Mutating a minibinder against a diguanylate cyclase

The target is a diguanylate cyclase from Gammaproteobacteria.

Target sequence: MIVVFFDFAINKQIINAKHYHQPLSIILIDIDYFKLFNDNLGHVKGDMCLKSVATTIQNSLLRSSDTVSRYGGEEFVVLLPNTDNQGARCVAHRIQQNVASLAITHPNSDISQTVTVSQGIATLKANQLPSQLIDVADSYLYKAKELGRNQYYGT

Starting binder: DNEKDYEPQLRLWIYEVDGIWTLEVHYYKRHYKTEKRELLSKKKFEFKTQKEALAAAEKVIAAYKAQ

Computed backbone of the complex, before any changes:
Amino acid sequence: MIVVFFDFAINKQIINAKHYHQPLSIILIDIDYFKLFNDNLGHVKGDMCLKSVATTIQNSLLRSSDTVSRYGGEEFVVLLPNTDNQGARCVAHRIQQNVASLAITHPNSDISQTVTVSQGIATLKANQLPSQLIDVADSYLYKAKELGRNQYYGT
Amino acid sequence: DNEKDYEPQLRLWIYEVDGIWTLEVHYYKRHYKTEKRELLSKKKFEFKTQKEALAAAEKVIAAYKAQ
Repeated sequence: MIVVFFDFAINKQIINAKHYHQPLSIILIDIDYFKLFNDNLGHVKGDMCLKSVATTIQNSLLRSSDTVSRYGGEEFVVLLPNTDNQGARCVAHRIQQNVASLAITHPNSDISQTVTVSQGIATLKANQLPSQLIDVADSYLYKAKELGRNQYYGT
Repeated sequence: DNEKDYEPQLRLWIYEVDGIWTLEVHYYKRHYKTEKRELLSKKKFEFKTQKEALAAAEKVIAAYKAQ
């Protein structure tokens, strides 16, 4: 049973983006096959993996205004103020490369010997509510999983 | 499908539009193997103040965790 309260930071950034007519993007990130990771290696190693991935995502964010937050166990939300879709794709690409470089062993992944992530990108459109922005990113995240995981997707 | 194959998930948002504070509550289940999230229902509550919306969110979360 997981409870995710999307905090005021996302709502504040949507308000600011609308007010200043600036782009805003988010990235939802999910660790591929993380339940299987925990089942094989245990929750202590799972928590270490989560911390390593979180730190790696944080270190991939070059602007002080960019943030990452953990949601729902193995899910992360990256918030990219003043960033259009092309800029968000650049950030997602850097995250993808840096997580791969961790080379954390994942013996039960169907797609890799090491931990990978899938990413869904959404760029704010006019009149979207906070829930709608997340819903778009969530559907692109699942598309990335359907296409084979270990990738980002979103237009 | 077996209920043991799914993880219940609750998502909440609080935002303000035109002076009205909204609490959105979405109920999901997520399949452990496919990781697909299925929307079960969604609810929307409106309040005059942020404080009221926050108090309502706390009640929703407490009721959800008590199940």

Every structure and binding outcome here is computed, and none has been measured.

Round 1. Does L10M/Y64L make this a better binder? Prediction: no, a worse one. The binder's L10, in its first strand, makes backbone hydrogen bonds with target I2 and V4, while M10 pairs with V3 and F5, a slip of one residue. On the binder's helix, Y64 rests against target M1 and V3, but L64 only grazes I2. Either mutation could be responsible, and the starting sequence remains the working design.

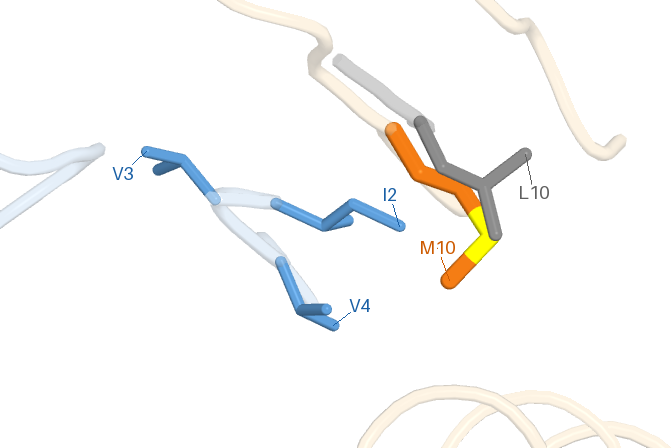
L10M near target I2, V3 and V4, with the old side chain gray, the new one orange and target residues blue. In every panel, a dashed line is a polar contact in that particular model; a bond that most other predictions lack is treated as absent in the text.

Round 2. Would R37Q/I61H tighten or loosen the grip on the target? Prediction: loosen it greatly. R37, in the binder's third strand, forms salt bridges with target E75 and D138, and I61, on the helix, touches target V3. The pair removes a positive charge and puts a polar ring at a greasy contact. The variant cannot be placed reliably, so its contacts are unknown.

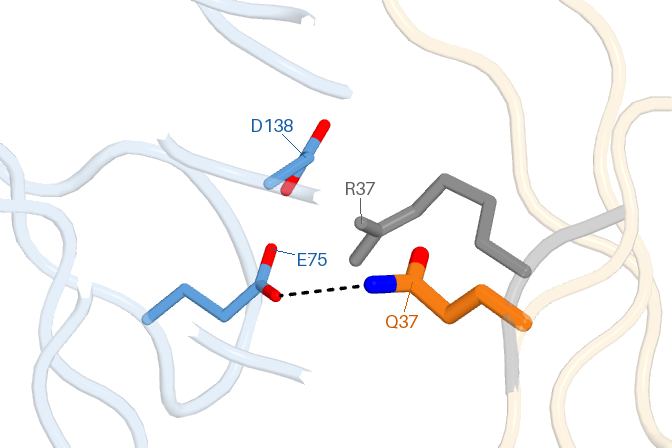
R37Q with target E75 and D138.

Round 3. How does I61F affect recognition of the target? Prediction: recognition suffers. The phenylalanine meets target I2 and V4 instead of V3, and the binder's P8 loses its backbone bond to I2. The ring is hydrophobic, but its bulk seems to push the paired strands out of alignment.

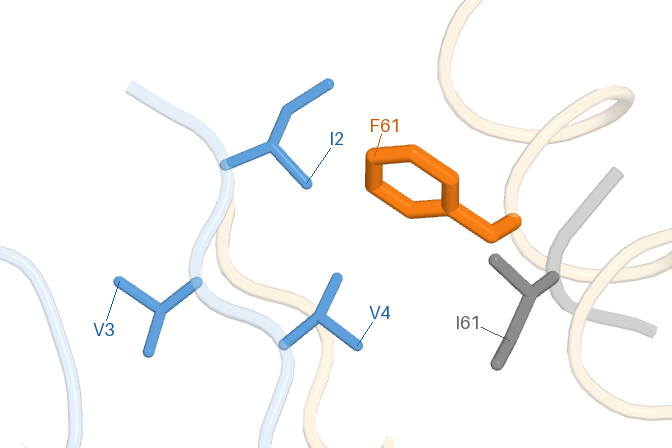
I61F with target I2, V3 and V4.

Round 4. Does R37M make the binder stickier? Prediction: no, far less sticky. Methionine keeps much of arginine's length but has no charge, and it finds no lasting partner in place of target E75 and D138. The binder's R30 picks up E75, yet backbone bonds to target I2 are lost. This single mutation suggests that the acidic patch needs a positive charge at binder position 37.

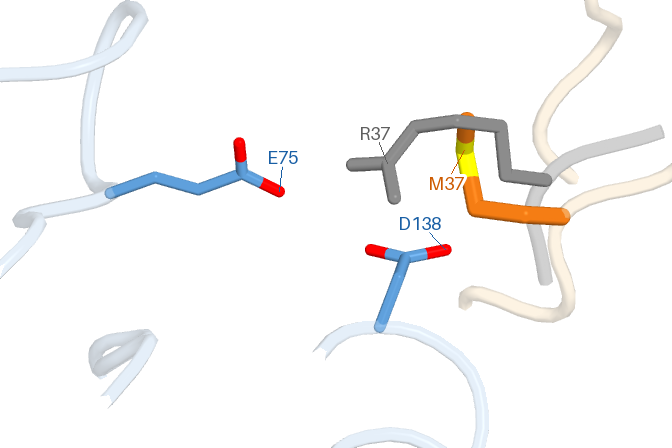
R37M with target E75 and D138.

Round 5. Does E7R/Y15W make this a weaker binder? Prediction: yes, much weaker. In the binder's first strand, E7 lies against target I2, and Y15 fits against target N11, L129 and P130. Reversing a charge or enlarging the ring could each disturb the fit, but no trustworthy complex emerges to tell them apart.

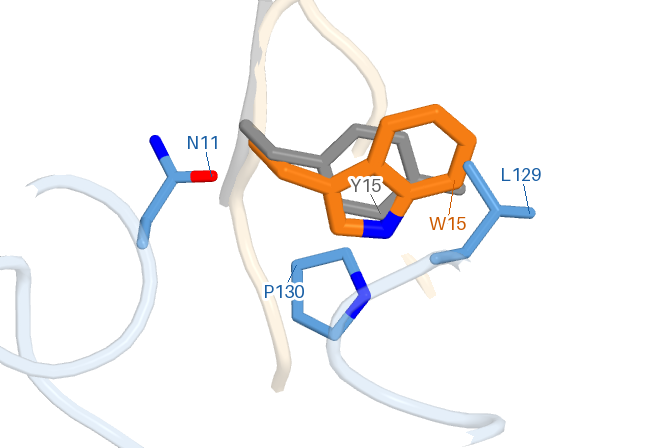
Y15W, laid onto the earlier design's pose, with target N11, L129 and P130.

Round 6. Is the binder better with E35P/R37E? Prediction: no, far worse. The binder's E35 forms salt bridges with target K145 and R149 and hydrogen bonds to the backbone of target Y33. Proline gives up that charge and suits strands poorly, while E37 would face the acids that R37 attracts. Both are plausible causes, though the variant's placement is too uncertain to check.

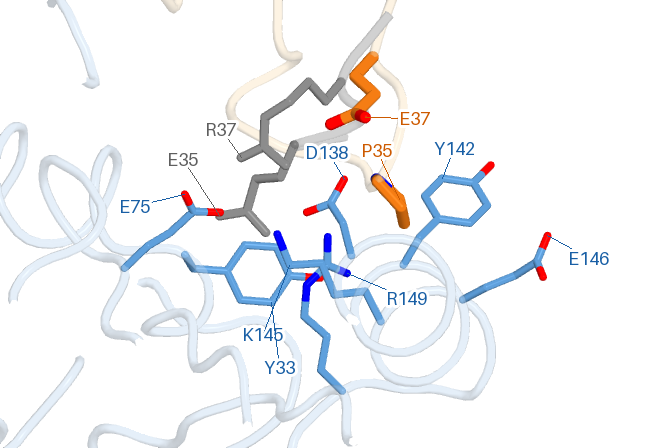
E35P/R37E with target residues including Y33, E75, D138, K145 and R149.

Round 7. Would E7Q/R11E tighten or loosen the grip? Prediction: loosen it sharply. The binder's R11 leans on target F6 and forms a salt bridge with D138, which a glutamate would be expected to repel. E7Q is chemically milder, removing a charge beside target I2. Again, no dependable bound arrangement is found.

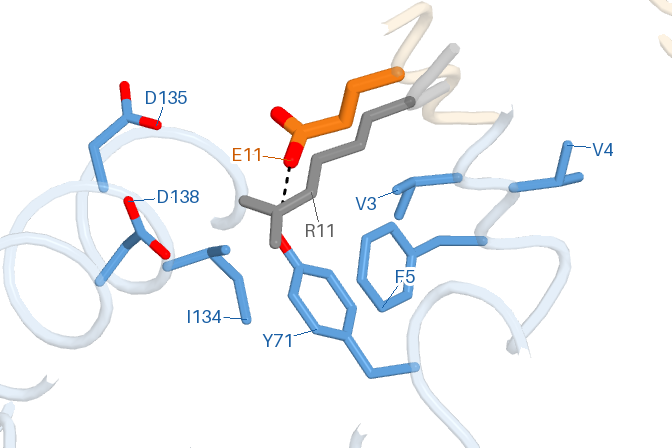
R11E with target residues including F5, Y71, D135 and D138.

Round 8. What does E7Y do to recognition? Prediction: recognition declines. The tyrosine keeps the contact with target I2, reaches target K35 and hydrogen bonds to E74. However, the binder's P8 loses its backbone bond to I2, and R11 leaves target F6. The new contacts appear to come at the expense of more useful ones.

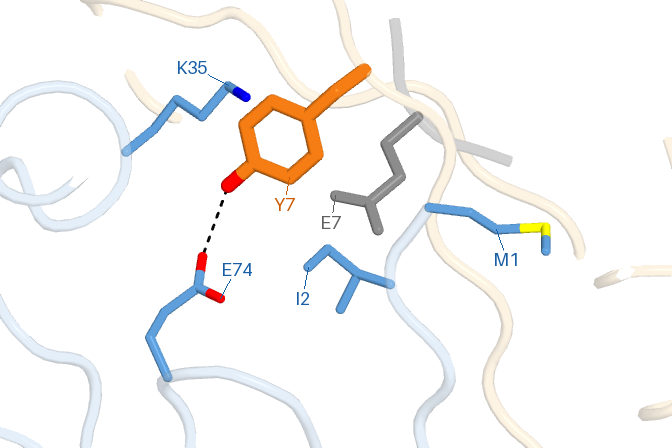
E7Y with target M1, I2, K35 and E74.

Round 9. Does Y32D/Y64V make the binder stickier? Prediction: no, less sticky. Y32, in a binder loop, lies against target K35, which the shorter aspartate hardly reaches despite its opposite charge. V64 touches target I2 rather than M1 and V3, and the strand pairing slips. Both mutations remove a ring, and their effects cannot be separated.

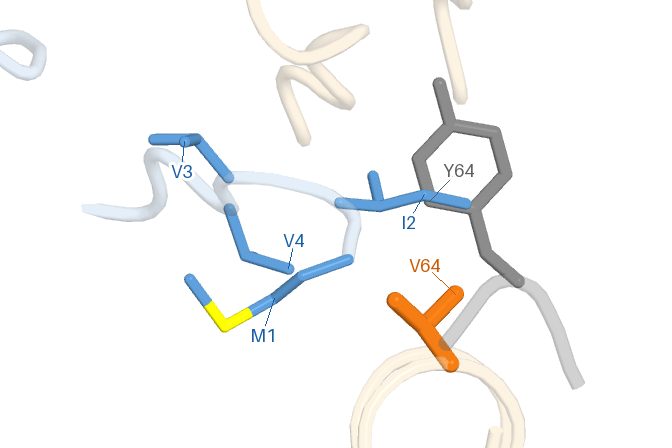
Y64V with target M1, I2, V3 and V4.

Round 10. Does L10N/E24V weaken binding? Prediction: yes, by a large margin. The polar N10 pairs with target M1 and V3 rather than I2 and V4, another shift in register. In the binder's second strand, valine cannot make E24's hydrogen bond to target S131. Either change could account for the drop.

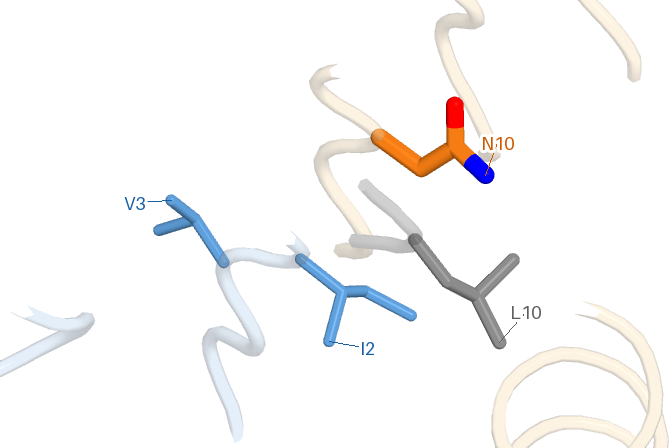
L10N with target I2 and V3.

Round 11. Does V17L make a better binder? Prediction: no, a worse one. Valine and leucine alike only brush target L129 from this spot in the binder's first strand. Further along that strand, E7, P8 and Q9 lose hold of target I2, and the local contacts do not explain why.

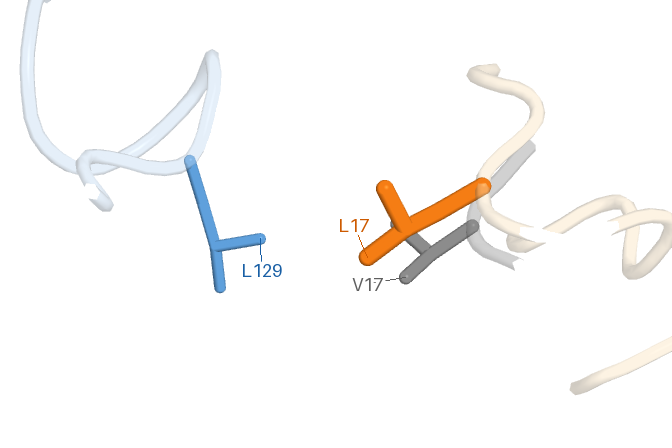
V17L with target L129.

Round 12. Would Y64F tighten or loosen the grip? Prediction: tighten it. The ring still meets target M1 and V3, so the contacts alone do not explain the gain. Dropping the hydroxyl may suit these nonpolar neighbours while preserving a shape that leucine and valine lack. Y64F is carried into the working design.

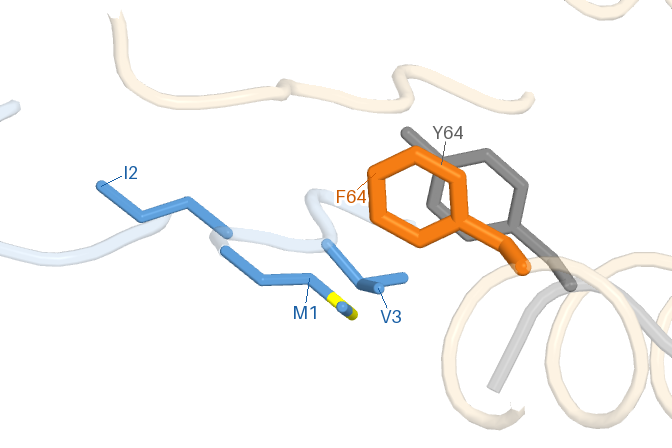
Y64F with target M1, I2 and V3.

Round 13. How does F64R affect recognition? Prediction: recognition suffers badly. Arginine touches target I2 instead of M1 and V3, and the binder's P8 and L10 lose their backbone bonds to I2. A flexible, charged side chain is probably a poor cover for this hydrophobic spot, so F64 stays.

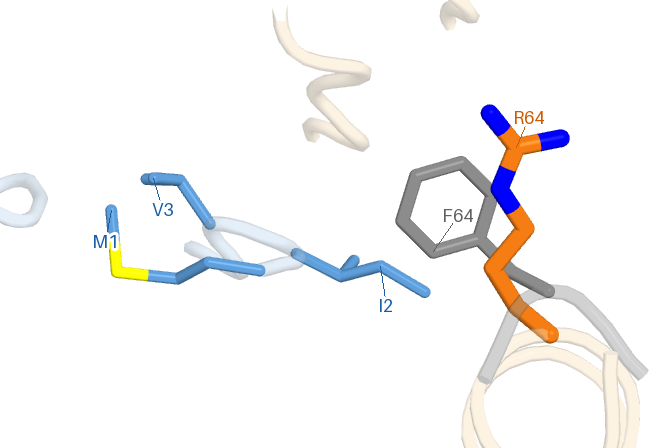
F64R with target M1, I2 and V3.

Round 14. Does E7Q/W13F make the binder stickier? Prediction: yes, stickier. In the working design E7 touches target M1 and I2, and Q7 keeps only I2. F13, in the first strand, meets the same target F6, P130, S131 and I134 as the tryptophan did. The smaller ring may fit more easily, but neither mutation can be credited alone. Both join the working design, and the tolerance of Q7 here points to R11E as the likelier problem in round 7.

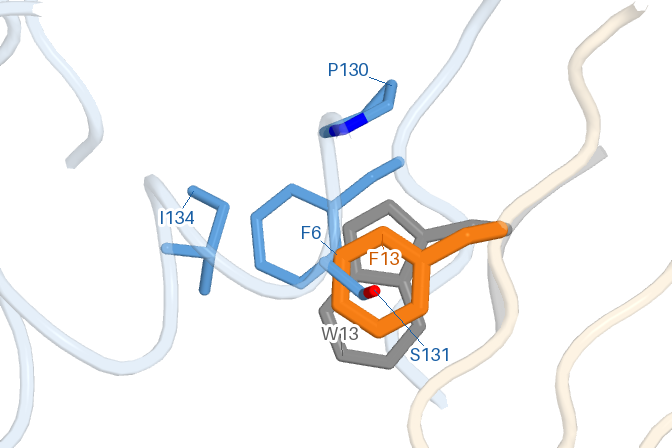
W13F with target F6, P130, S131 and I134.

Round 15. Is the binder weaker with I14V/H26N? Prediction: yes, weaker. The binder's I14 nestles against target F5 and F8, whereas the shorter valine touches F6, and the first strand's backbone bonds to target I2 are lost. Position 26, in the second strand, only skims the target near S131 with either residue. That makes I14V the likelier cause, though it is not tested alone.

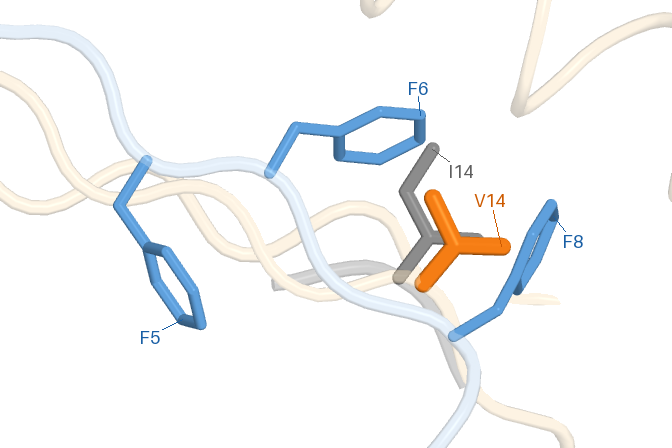
I14V with target F5, F6 and F8.

Round 16. Does Y32F/V60A make a better binder? Prediction: no, it is about the same. The binder's F32 lies against target K35 just as the tyrosine does, and helix position 60 has no consistent target contact before or after. Neither mutation is kept.

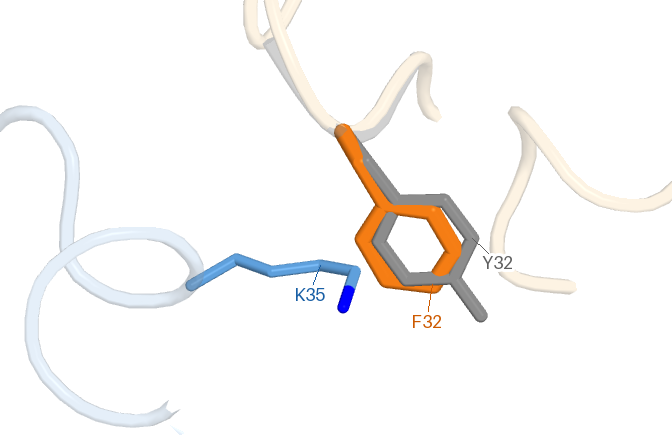
Y32F with target K35.

Round 17. Would Y32F alone tighten or loosen the grip? Prediction: neither, likely. The ring still rests on target K35, suggesting that the hydroxyl contributes little. The working design keeps Y32.

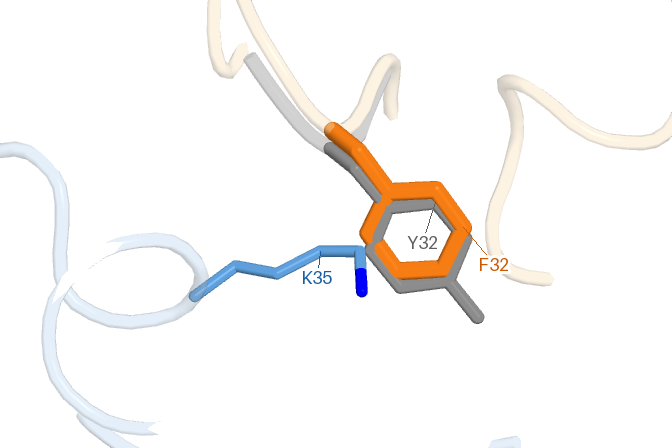
The single mutation Y32F beside target K35.

The best design overall is E7Q/W13F/Y64F, which is predicted to bind far better than the starting sequence.

Final binder: DNEKDYQPQLRLFIYEVDGIWTLEVHYYKRHYKTEKRELLSKKKFEFKTQKEALAAAEKVIAAFKAQ

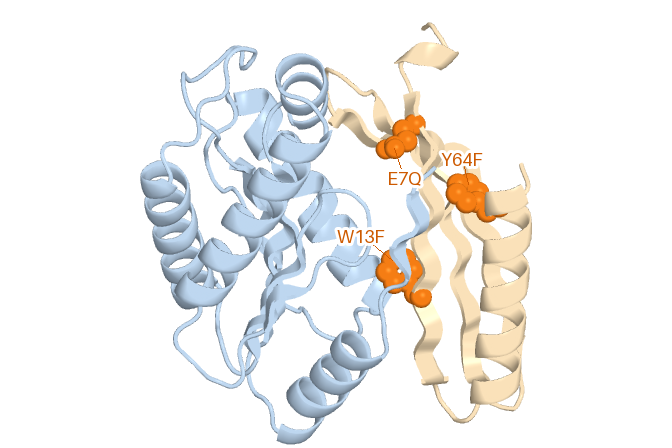
The whole final complex, with the target pale blue, the binder pale orange and side chains that differ from the start as orange spheres.

The predictions favor a binder whose first strand pairs with the start of the target chain in one particular register, with P8, L10 and L12 bonding to the backbone of target I2, V4 and F6. Hydrophobic side chains of the right size surround this pairing: binder L10, I61 and F64 against target V3, and I14 and L54 against target F5 and F8. Beside them, the binder's aromatic F13 and Y15 cover the surface around target P130.

They also favor matched charges. Binder R37 and R11 face target E75 and D138, with the clearest evidence for R37. Binder R30 meets target D30 and E74, and binder E35 meets target K145 and R149. At binder position 32, tyrosine and phenylalanine serve about equally well.

The things to avoid, on these predictions, are removing or reversing the charges that face the acidic patch, adding a bulky ring at binder position 61, placing a charge at 64, and gaining side-chain contacts at the cost of the strand pairing.